The surface covered by this antibody Fv centred on a short helix and its adjoining loop, where exposed hydrophobic side chains and backbone groups lay among charged residues. It belonged to a Geomicrobium target, the phosphoribosyltransferase domain of a competence protein F homolog.

Target sequence: MCLDCVRWEKSTYWSNKLSRNVSLLSYNNWAQDFVARFKFRRDVVLAKAFEQELKRMYARNFNQHLIVPIPLSEKRMIERGFNQSEVIARCIRTNITDVLIRVIHEEKTSKKLRWQRVAGRSRPFEVTDRKSVMLKNVVLVDDIYTTGATVRKAATVLLEAGATSVSSMTLFRS

Starting design: VH: QVQLVQSGPEVKKPGTSMKISCKASGFTFSNYISQWVRQARGQRLEWIGWIFLSSGYTNYAQKFQERVTITRDMSTSTAYMELSSLRSEDTAVYYCAASHRNSGGFDYWGQGTLVTVSS VL: DIQMTQSPSSLSASVGDRVTITCRASQSIDAVLNWYQQKPGRAPKLLIYAAAILKSGVPSRFSGSGSGTDFTLTISSLQPEDFATYYCQQNYKGIRTFGQGTKLEIK

Structure prediction before any mutation:
């Protein structure tokens, strides 16, 4: 049964990939209702409404960390035309470190180790500029933290690229 | 410093093809989408198509679908746009631009390439 | 394709004026709209993306607003270097369309 451990967020392999997550708001029923009112028509306005709080949270918790937004896949970016995580990151600071890509062709990566997918160890991210993250403290930015799977997968490749630490910062936590 | 340097001006006869190069430097090539836009004298900007530089996926405006091919060479950090079956109304300045695959704006633009199609 | 219509087509204004340019999409495009400035003989320059986010290095006198179908570019106090043609551009669902442009001229 160890080969089918689906609790990857609690496994030894994943447990030390992310230093911590700090979220601005809980994603409760009120937050869900709030976001639904601003969904689609107000996505940019929603992030801008929290601009000062995001800046304060960054300064308090992650001062001088490189800001790295979680990327969309190519297909999702074609469909949406913007990345909400990138918009949130730019509310914190205009100069961000956009070095992650989400790999569309899992076939290339998945042919290596099928069991990694079963264990939740798939590697959907690549770092495109190792020198920019080498020996740096990184904060990942995303809209919502749920299980932390996405941010931990991104943290894994950043740590392998030589980052000193990886943390995450999200607008919401579920 | 980010640069997109395009190939030089061309004069072409109707019915022939043209191919413009766009050499990129100063950014990680695979992080970007190469966008292609043209502008005839006194006219609006007209989007032709794009290529995801990492994957090679393309999308073309319907108007150009049957005549345009956009490609890239990862080893030289260069994108190419080829337009076939040229007509006089294809006379325009052709731009390459780069948009980051994680954002939607055309952040960087080449200098433009004048293509003149005349008999 | 989504059609983008700008108003006005041309505009005369003086240094120091507040200028508003509008862009209307033929269908909802959420907030996926960019604004560009183009001076004669030069390539366009990105000013604003995602309807309201200023590109780094763009002066704060520029602002954008809107969502859905109706979008606005505002220059709060016109400067001599702002005389140019302005284009909106939608970025919705893999197809890109530019508006016809608004030429801003010195009065």
């Amino acid at each position: 049964m160890c080969l089918d451990c689906v609790r990857w967020e609690k496994s030894t392999y994943w447990s030390n990939k992310l230093s911590r997550n700090v979220s601005l708001l809980s994603y409760n029923n009120w937050a869900q209702d709030f976001v639904a009112r601003f969904k689609f028509r107000r996505d940019v306005v929603l992030a801008k409404a929290f601009e000062q709080e995001l800046k304060r949270m960054y300064a308090r918790n992650f001062n001088q960390h490189l800001i790295v937004p979680i990327p969309l896949s190519e297909k999702r970016m074609i469909e949406r035309g913007f990345n909400q995580s990138e918009v949130i990151a730019r509310c914190i600071r205009t100069n961000i470190t956009d070095v992650l890509i989400r790999v569309i062709h899992e076939e290339k990566t998945s042919k290596k180790l099928r069991w990694q997918r079963v264990a939740g160890r798939s590697r959907p991210f690549e770092v495109t500029d190792r020198k920019s993250v080498m020996l740096k403290n990184v904060v990942l930015v995303d809209d919502i933290y749920t299980t932390g799977a996405t941010v931990r997968k991104a943290a894994t490749v950043l740590l392998e690229a030589g980052a000193t630490s990886v943390s995450s910062m999200t607008l919401f936590r579920s | 410093q980010v640069q997109l340097v395009q190939s030089g001006p061309e004069v072409k006869k109707p019915g022939t093809s043209m191919k413009i190069s766009c050499k990129a430097s100063g950014f990680t090539f695979s992080n970007y989408i190469s966008q292609w836009v043209r502008q005839a004298r006194g006219q609006r900007l007209e989007w032709i198509g794009w290529i995801f530089l990492s994957s090679g996926y393309t999308n073309y405006a319907q108007k150009f679908q049957e005549r345009v091919t956009i490609t890239r060479d990862m080893s030289t950090s260069t994108a190419y746009m080829e337009l076939s079956s040229l007509r006089s109304e294809d006379t325009a300045v052709y731009y390459c631009a780069a948009s980051h695959r994680n954002s939607g704006g055309f952040d960087y633009w080449g200098q433009g390439t004048l293509v003149t199609v005349s008999s | 394709d989504i059609q983008m219509t700008q108003s006005p087509s041309s505009l005369s204004a003086s240094v120091g004026d507040r200028v508003t340019i509008t862009c209307r999409a033929s269908q909802s495009i959420d907030a996926v709209l960019n604004w560009y400035q183009q001076k004669p003989g030069r390539a366009p320059k990105l000013l604003i993306y995602a309807a309201a986010i200023l590109k780094s290095g763009v002066p704060s006198r520029f602002s954008g607003s809107g969502s859905g179908t109706d979008f606005t570019l505002t220059i709060s106090s016109l400067q001599p270097e702002d005389f140019a043609t302005y284009y909106c551009q939608q970025n919705y669902k893999g197809i890109r369309t530019f508006g016809q442009g608004t030429k801003l001229e010195i009065k």

All structures and changes in binding came from computation, not experiment. Numbering is sequential along each chain.

## Variant 1

Heavy-chain F52M/Y57L/N102R/S103F made predicted binding far weaker. Heavy-chain Phe52 had rested against target Glu74 and Ile78, Asn102 had hydrogen-bonded to target Asp98, and Ser103 had adjoined target Glu86, while Tyr57 was peripheral. Two bulkier CDR-H3 side chains may have crowded the interface, but the variant could not be placed reliably, leaving the cause unresolved.

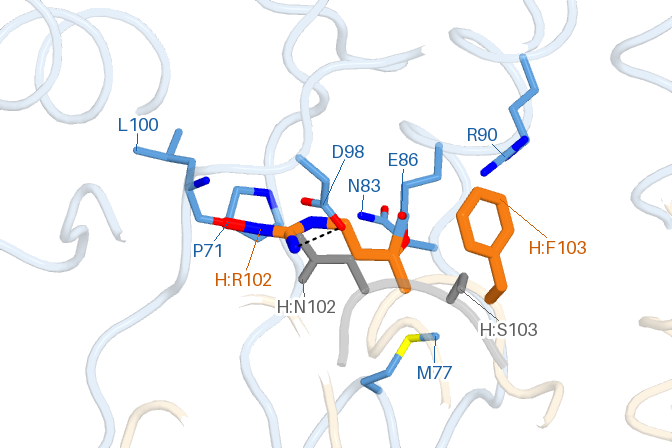
Heavy-chain N102R/S103F near target Pro71, Glu86 and Asp98, with old side chains gray, new ones orange and target residues blue. These views use one predicted model apiece and draw its polar contacts as dashes; only those that persist from model to model count as bonds in the text.

## Variant 2

With heavy-chain S54Y/S55H, computed binding went down. Both CDR-H2 serines had hydrogen-bonded to target Glu74. No dependable bound structure emerged, although small hydroxyl groups plausibly fitted around this carboxylate better than rings did.

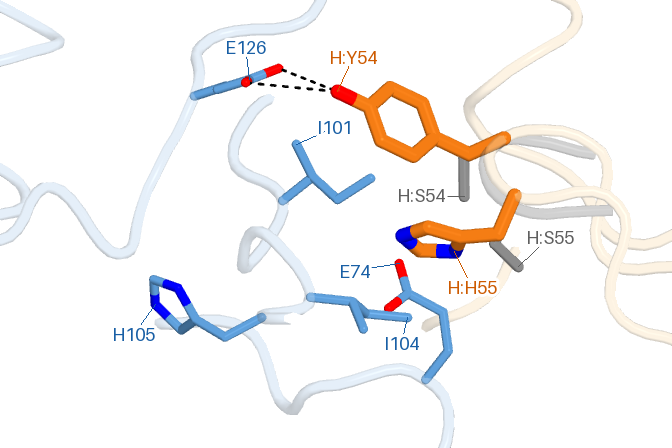
Heavy-chain S54Y/S55H near target Glu74, Ile104 and His105.

## Variant 3

The heavy-chain S30R/N31L variant was predicted to bind more tightly and became the best design so far. In CDR-H1, Ser30 had only grazed target Thr128, whereas the longer, positive arginine formed a salt bridge with target Glu126. Leucine gave up a hydrogen bond to target Thr128 but packed against it and Ile101. Either the charge pair or the hydrophobic contact could have contributed.

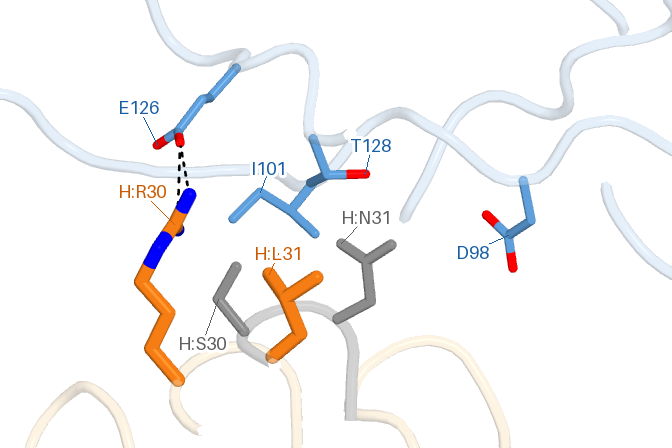
Heavy-chain S30R/N31L near target Ile101, Glu126 and Thr128.

## Variant 4

Heavy-chain S55N with light-chain A52V left predicted affinity about the same and was not retained. Asparagine preserved the hydrogen bond to target Glu74, suggesting that another compact donor could serve there. The CDR-L2 valine made no lasting contact.

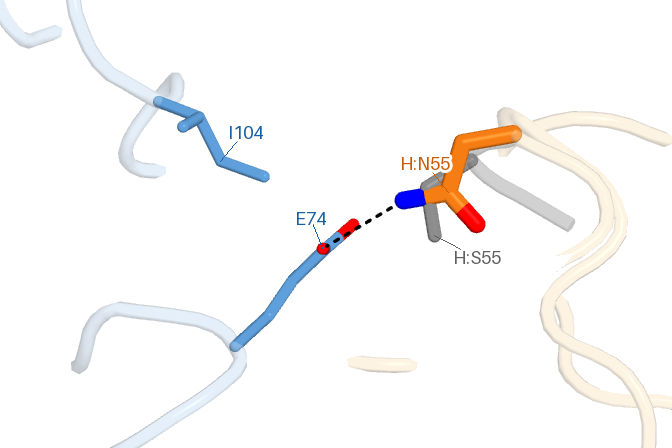
Heavy-chain S55N near target Glu74 and Ile104.

## Variant 5

Predicted affinity was far lower after heavy-chain F52R/R101H. The substitutions removed the CDR-H2 ring covering target Ile78 and the CDR-H3 arginine that formed a salt bridge with target Glu74 and a hydrogen bond to the target Arg102 backbone. Histidine, shorter and mostly neutral, probably could not replace those interactions, though no reliable complex was obtained to show this.

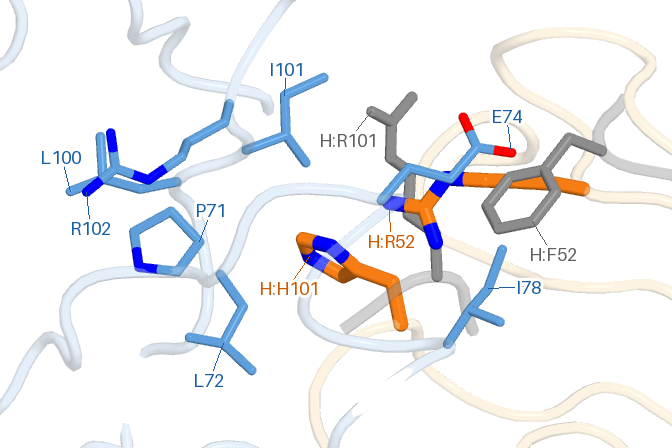
Heavy-chain F52R/R101H near target Glu74, Ile78, Ile101 and Arg102.

## Variant 6

Heavy-chain L31N/Y57T with light-chain D30S/I53M gave stronger predicted binding, and all four were carried forward. The restored heavy-chain Asn31 regained its hydrogen bond to target Thr128, while Thr57 lost the tyrosine's contact with target Ile78. Light-chain Ser30 exchanged a salt bridge with target Arg42 for a hydrogen bond to the target Arg41 backbone, and Met53 maintained hydrophobic contact with target Val87. The gain could not be assigned to any one exchange.

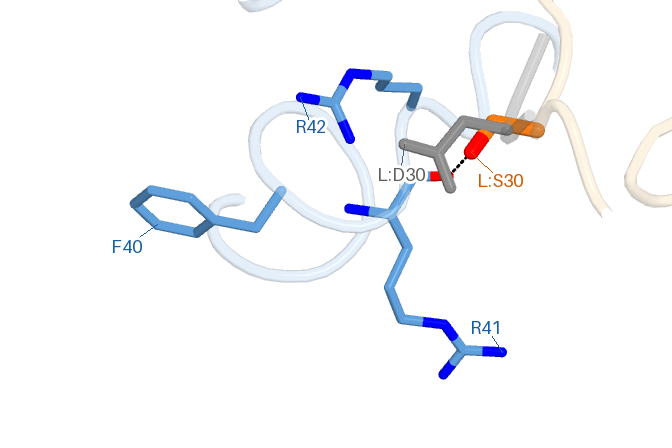
Light-chain D30S near target Phe40, Arg41 and Arg42.

## Variant 7

With light-chain V32A/Y92H, computed binding went up, making this the best design so far. In CDR-L1, Ala32 still lay against target Gly81. In CDR-L3, His92 hydrogen-bonded to the target Glu79 backbone, whereas tyrosine had contacted target Arg42. Light-chain Ala31 and Ala50 gained packing against target Phe82, so the smaller side chains may have let the chain settle closer to this loop.

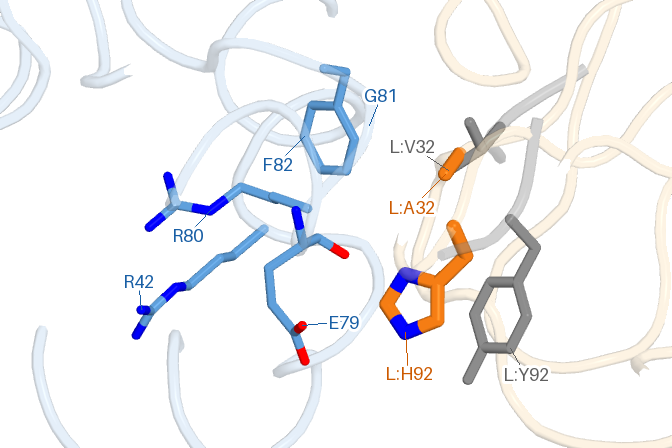
Light-chain V32A/Y92H near target Arg42, Glu79, Gly81 and Phe82.

## Variant 8

Heavy-chain W50V/H100K/S103R with light-chain S28F was predicted to be harmless but offered no advantage and was set aside. Heavy-chain Arg103 formed a salt bridge with target Glu86, yet approached the like charge of target Arg90. Heavy-chain Val50 and Lys100 largely lost contact with target Ile78 and Asp98, respectively, and light-chain Phe28 only brushed target Phe40. Gains and losses may have cancelled.

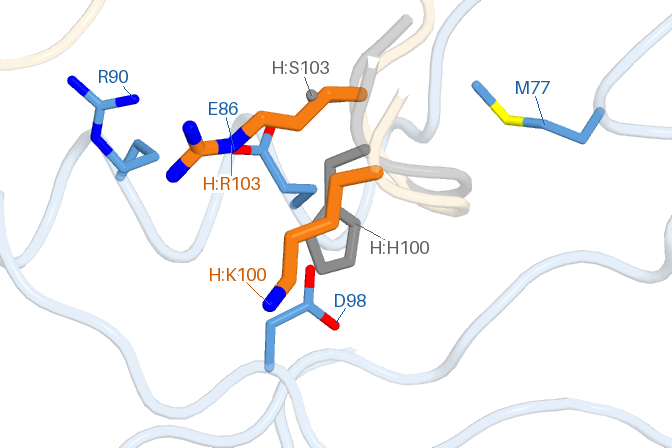
Heavy-chain H100K/S103R near target Glu86, Arg90 and Asp98.

## Variant 9

Light-chain S30G/I95R scarcely altered predicted binding and was not kept. By this stage light-chain Ser30 only skimmed the target, as did its replacement, and neither side chain at position 95 engaged it steadily, which probably explained the tolerance.

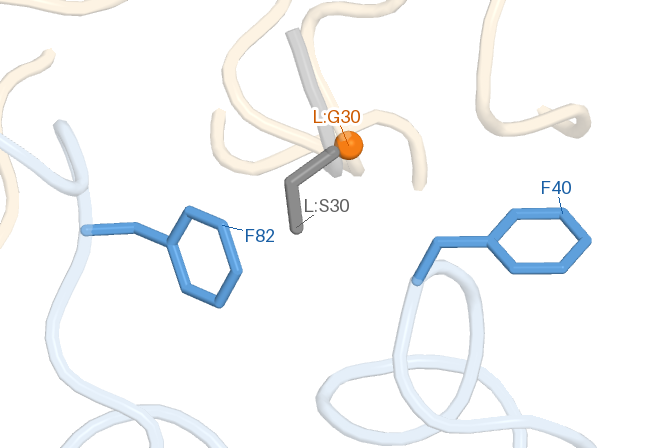
Light-chain S30G near target Phe40 and Phe82.

## Variant 10

Computed binding held level under heavy-chain N31L with light-chain A32S, so neither was adopted. Leucine again traded the hydrogen bond to target Thr128 for packing against target Ile101, while serine bonded to the target Arg80 backbone instead of resting on Gly81. This hinted, without isolating it, that heavy-chain Arg30 had mattered more in variant 3.

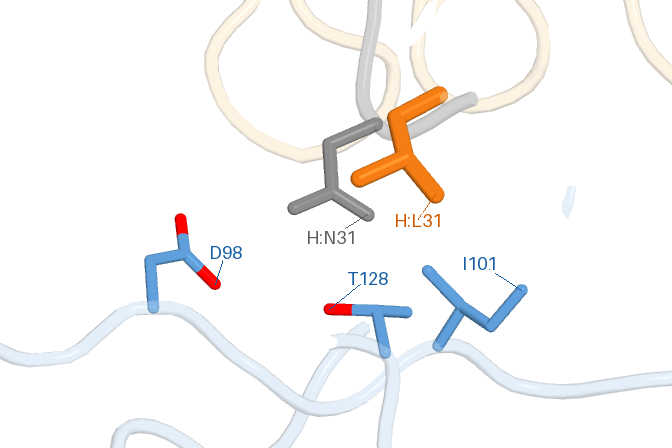
Heavy-chain N31L near target Ile101 and Thr128.

## Variant 11

Heavy-chain F106Y with light-chain N91G produced similar predicted affinity and was not carried forward. The tyrosine hardly reached the target, and glycine forfeited the asparagine's hydrogen bond to the target Gly81 backbone. Heavy-chain Asn102 left target Asp98 for hydrogen bonds with target Leu72 and Asn83, a rearrangement that may have compensated.

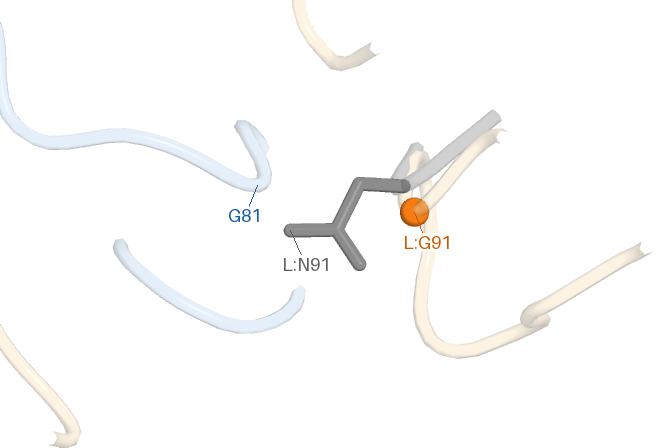
Light-chain N91G near target Gly81.

## Variant 12

Heavy-chain N102E with light-chain A32F was predicted to be harmful. Glutamate bonded to target Leu72 and Asn83 but lost contact with target Asp98, whose negative charge may have repelled it. Phenylalanine touched more of the target than alanine had, yet light-chain Lys93 lost its backbone hydrogen bond to target Glu79, and Ala31 its packing against target Phe82. The ring may have displaced its neighbours.

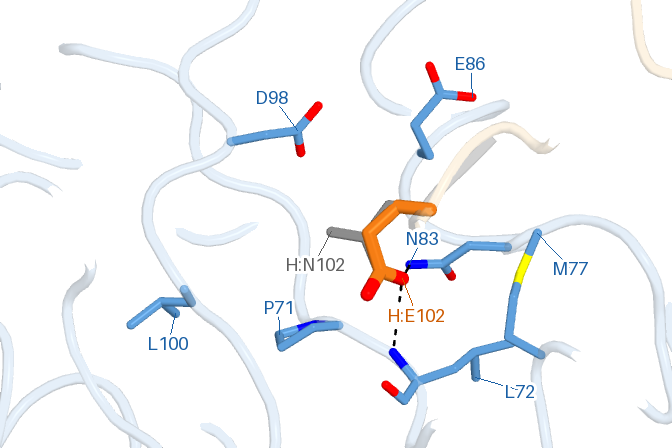
Heavy-chain N102E near target Leu72, Asn83 and Asp98.

## Variant 13

After heavy-chain T57K with light-chain S30G, predicted binding was essentially unchanged, and the best design so far stood. Lysine reached target Ile78, which threonine had not, without evident benefit. Glycine remained at the margin, beside target Arg41 and Arg42.

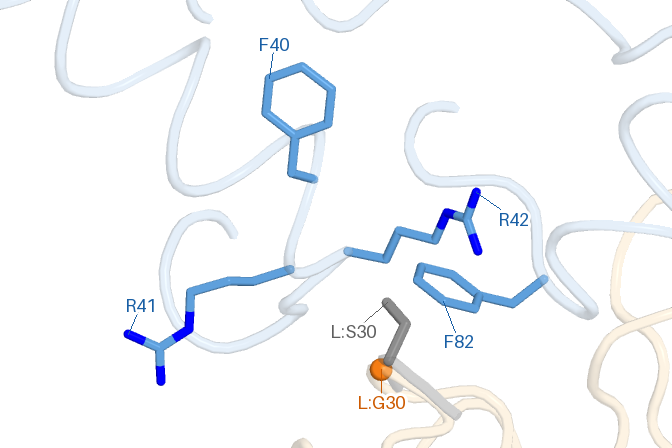
Light-chain S30G near target Arg41 and Arg42.

## Variant 14

The variant combining heavy-chain F52Y and light-chain G94F was predicted to bind more weakly. Tyrosine preserved the packing against target Glu74 and Ile78. In CDR-L3, phenylalanine replaced glycine's backbone hydrogen bond to target Ile78 with side-chain contact. Glycine's flexibility may have permitted that bond, although a cost from the tyrosine hydroxyl could not be excluded.

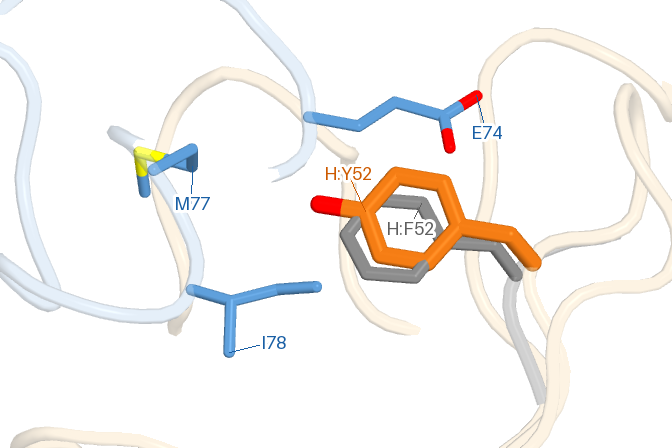
Heavy-chain F52Y near target Glu74, Met77 and Ile78.

## The resulting interface

Variant 7 was best overall, carrying heavy-chain S30R/Y57T and light-chain D30S/V32A/I53M/Y92H. Its predicted binding was far stronger than that of the starting design, and its interface was modelled with moderate confidence.

Final design: VH: QVQLVQSGPEVKKPGTSMKISCKASGFTFRNYISQWVRQARGQRLEWIGWIFLSSGTTNYAQKFQERVTITRDMSTSTAYMELSSLRSEDTAVYYCAASHRNSGGFDYWGQGTLVTVSS VL: DIQMTQSPSSLSASVGDRVTITCRASQSISAALNWYQQKPGRAPKLLIYAAAMLKSGVPSRFSGSGSGTDFTLTISSLQPEDFATYYCQQNHKGIRTFGQGTKLEIK

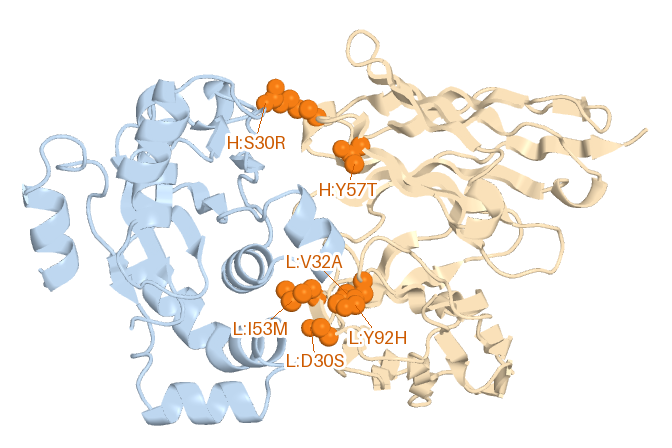
The final complex, with the target pale blue, the binder pale orange and side chains differing from the start as orange spheres.

On the heavy chain, the predictions favored compact hydrogen-bond donors at 54 and 55 and arginine at 101 around target Glu74, with phenylalanine at 52 over target Ile78. They also favored a neutral amide at 102 beside target Asp98 and arginine at 30 reaching target Glu126.

On the light chain, they favored a small residue at 32 against target Gly81, a hydrophobic one at 53 against target Val87, and hydrogen bonds from His92, Lys93 and Gly94 to the backbone of target Ile78 and Glu79.

Although substitutions were only tested in combination, the predictions argued against rings at heavy-chain 54 and 55, replacement of heavy-chain Phe52 or Arg101, charge at heavy-chain 102, and bulky aromatics at light-chain 32 or 94.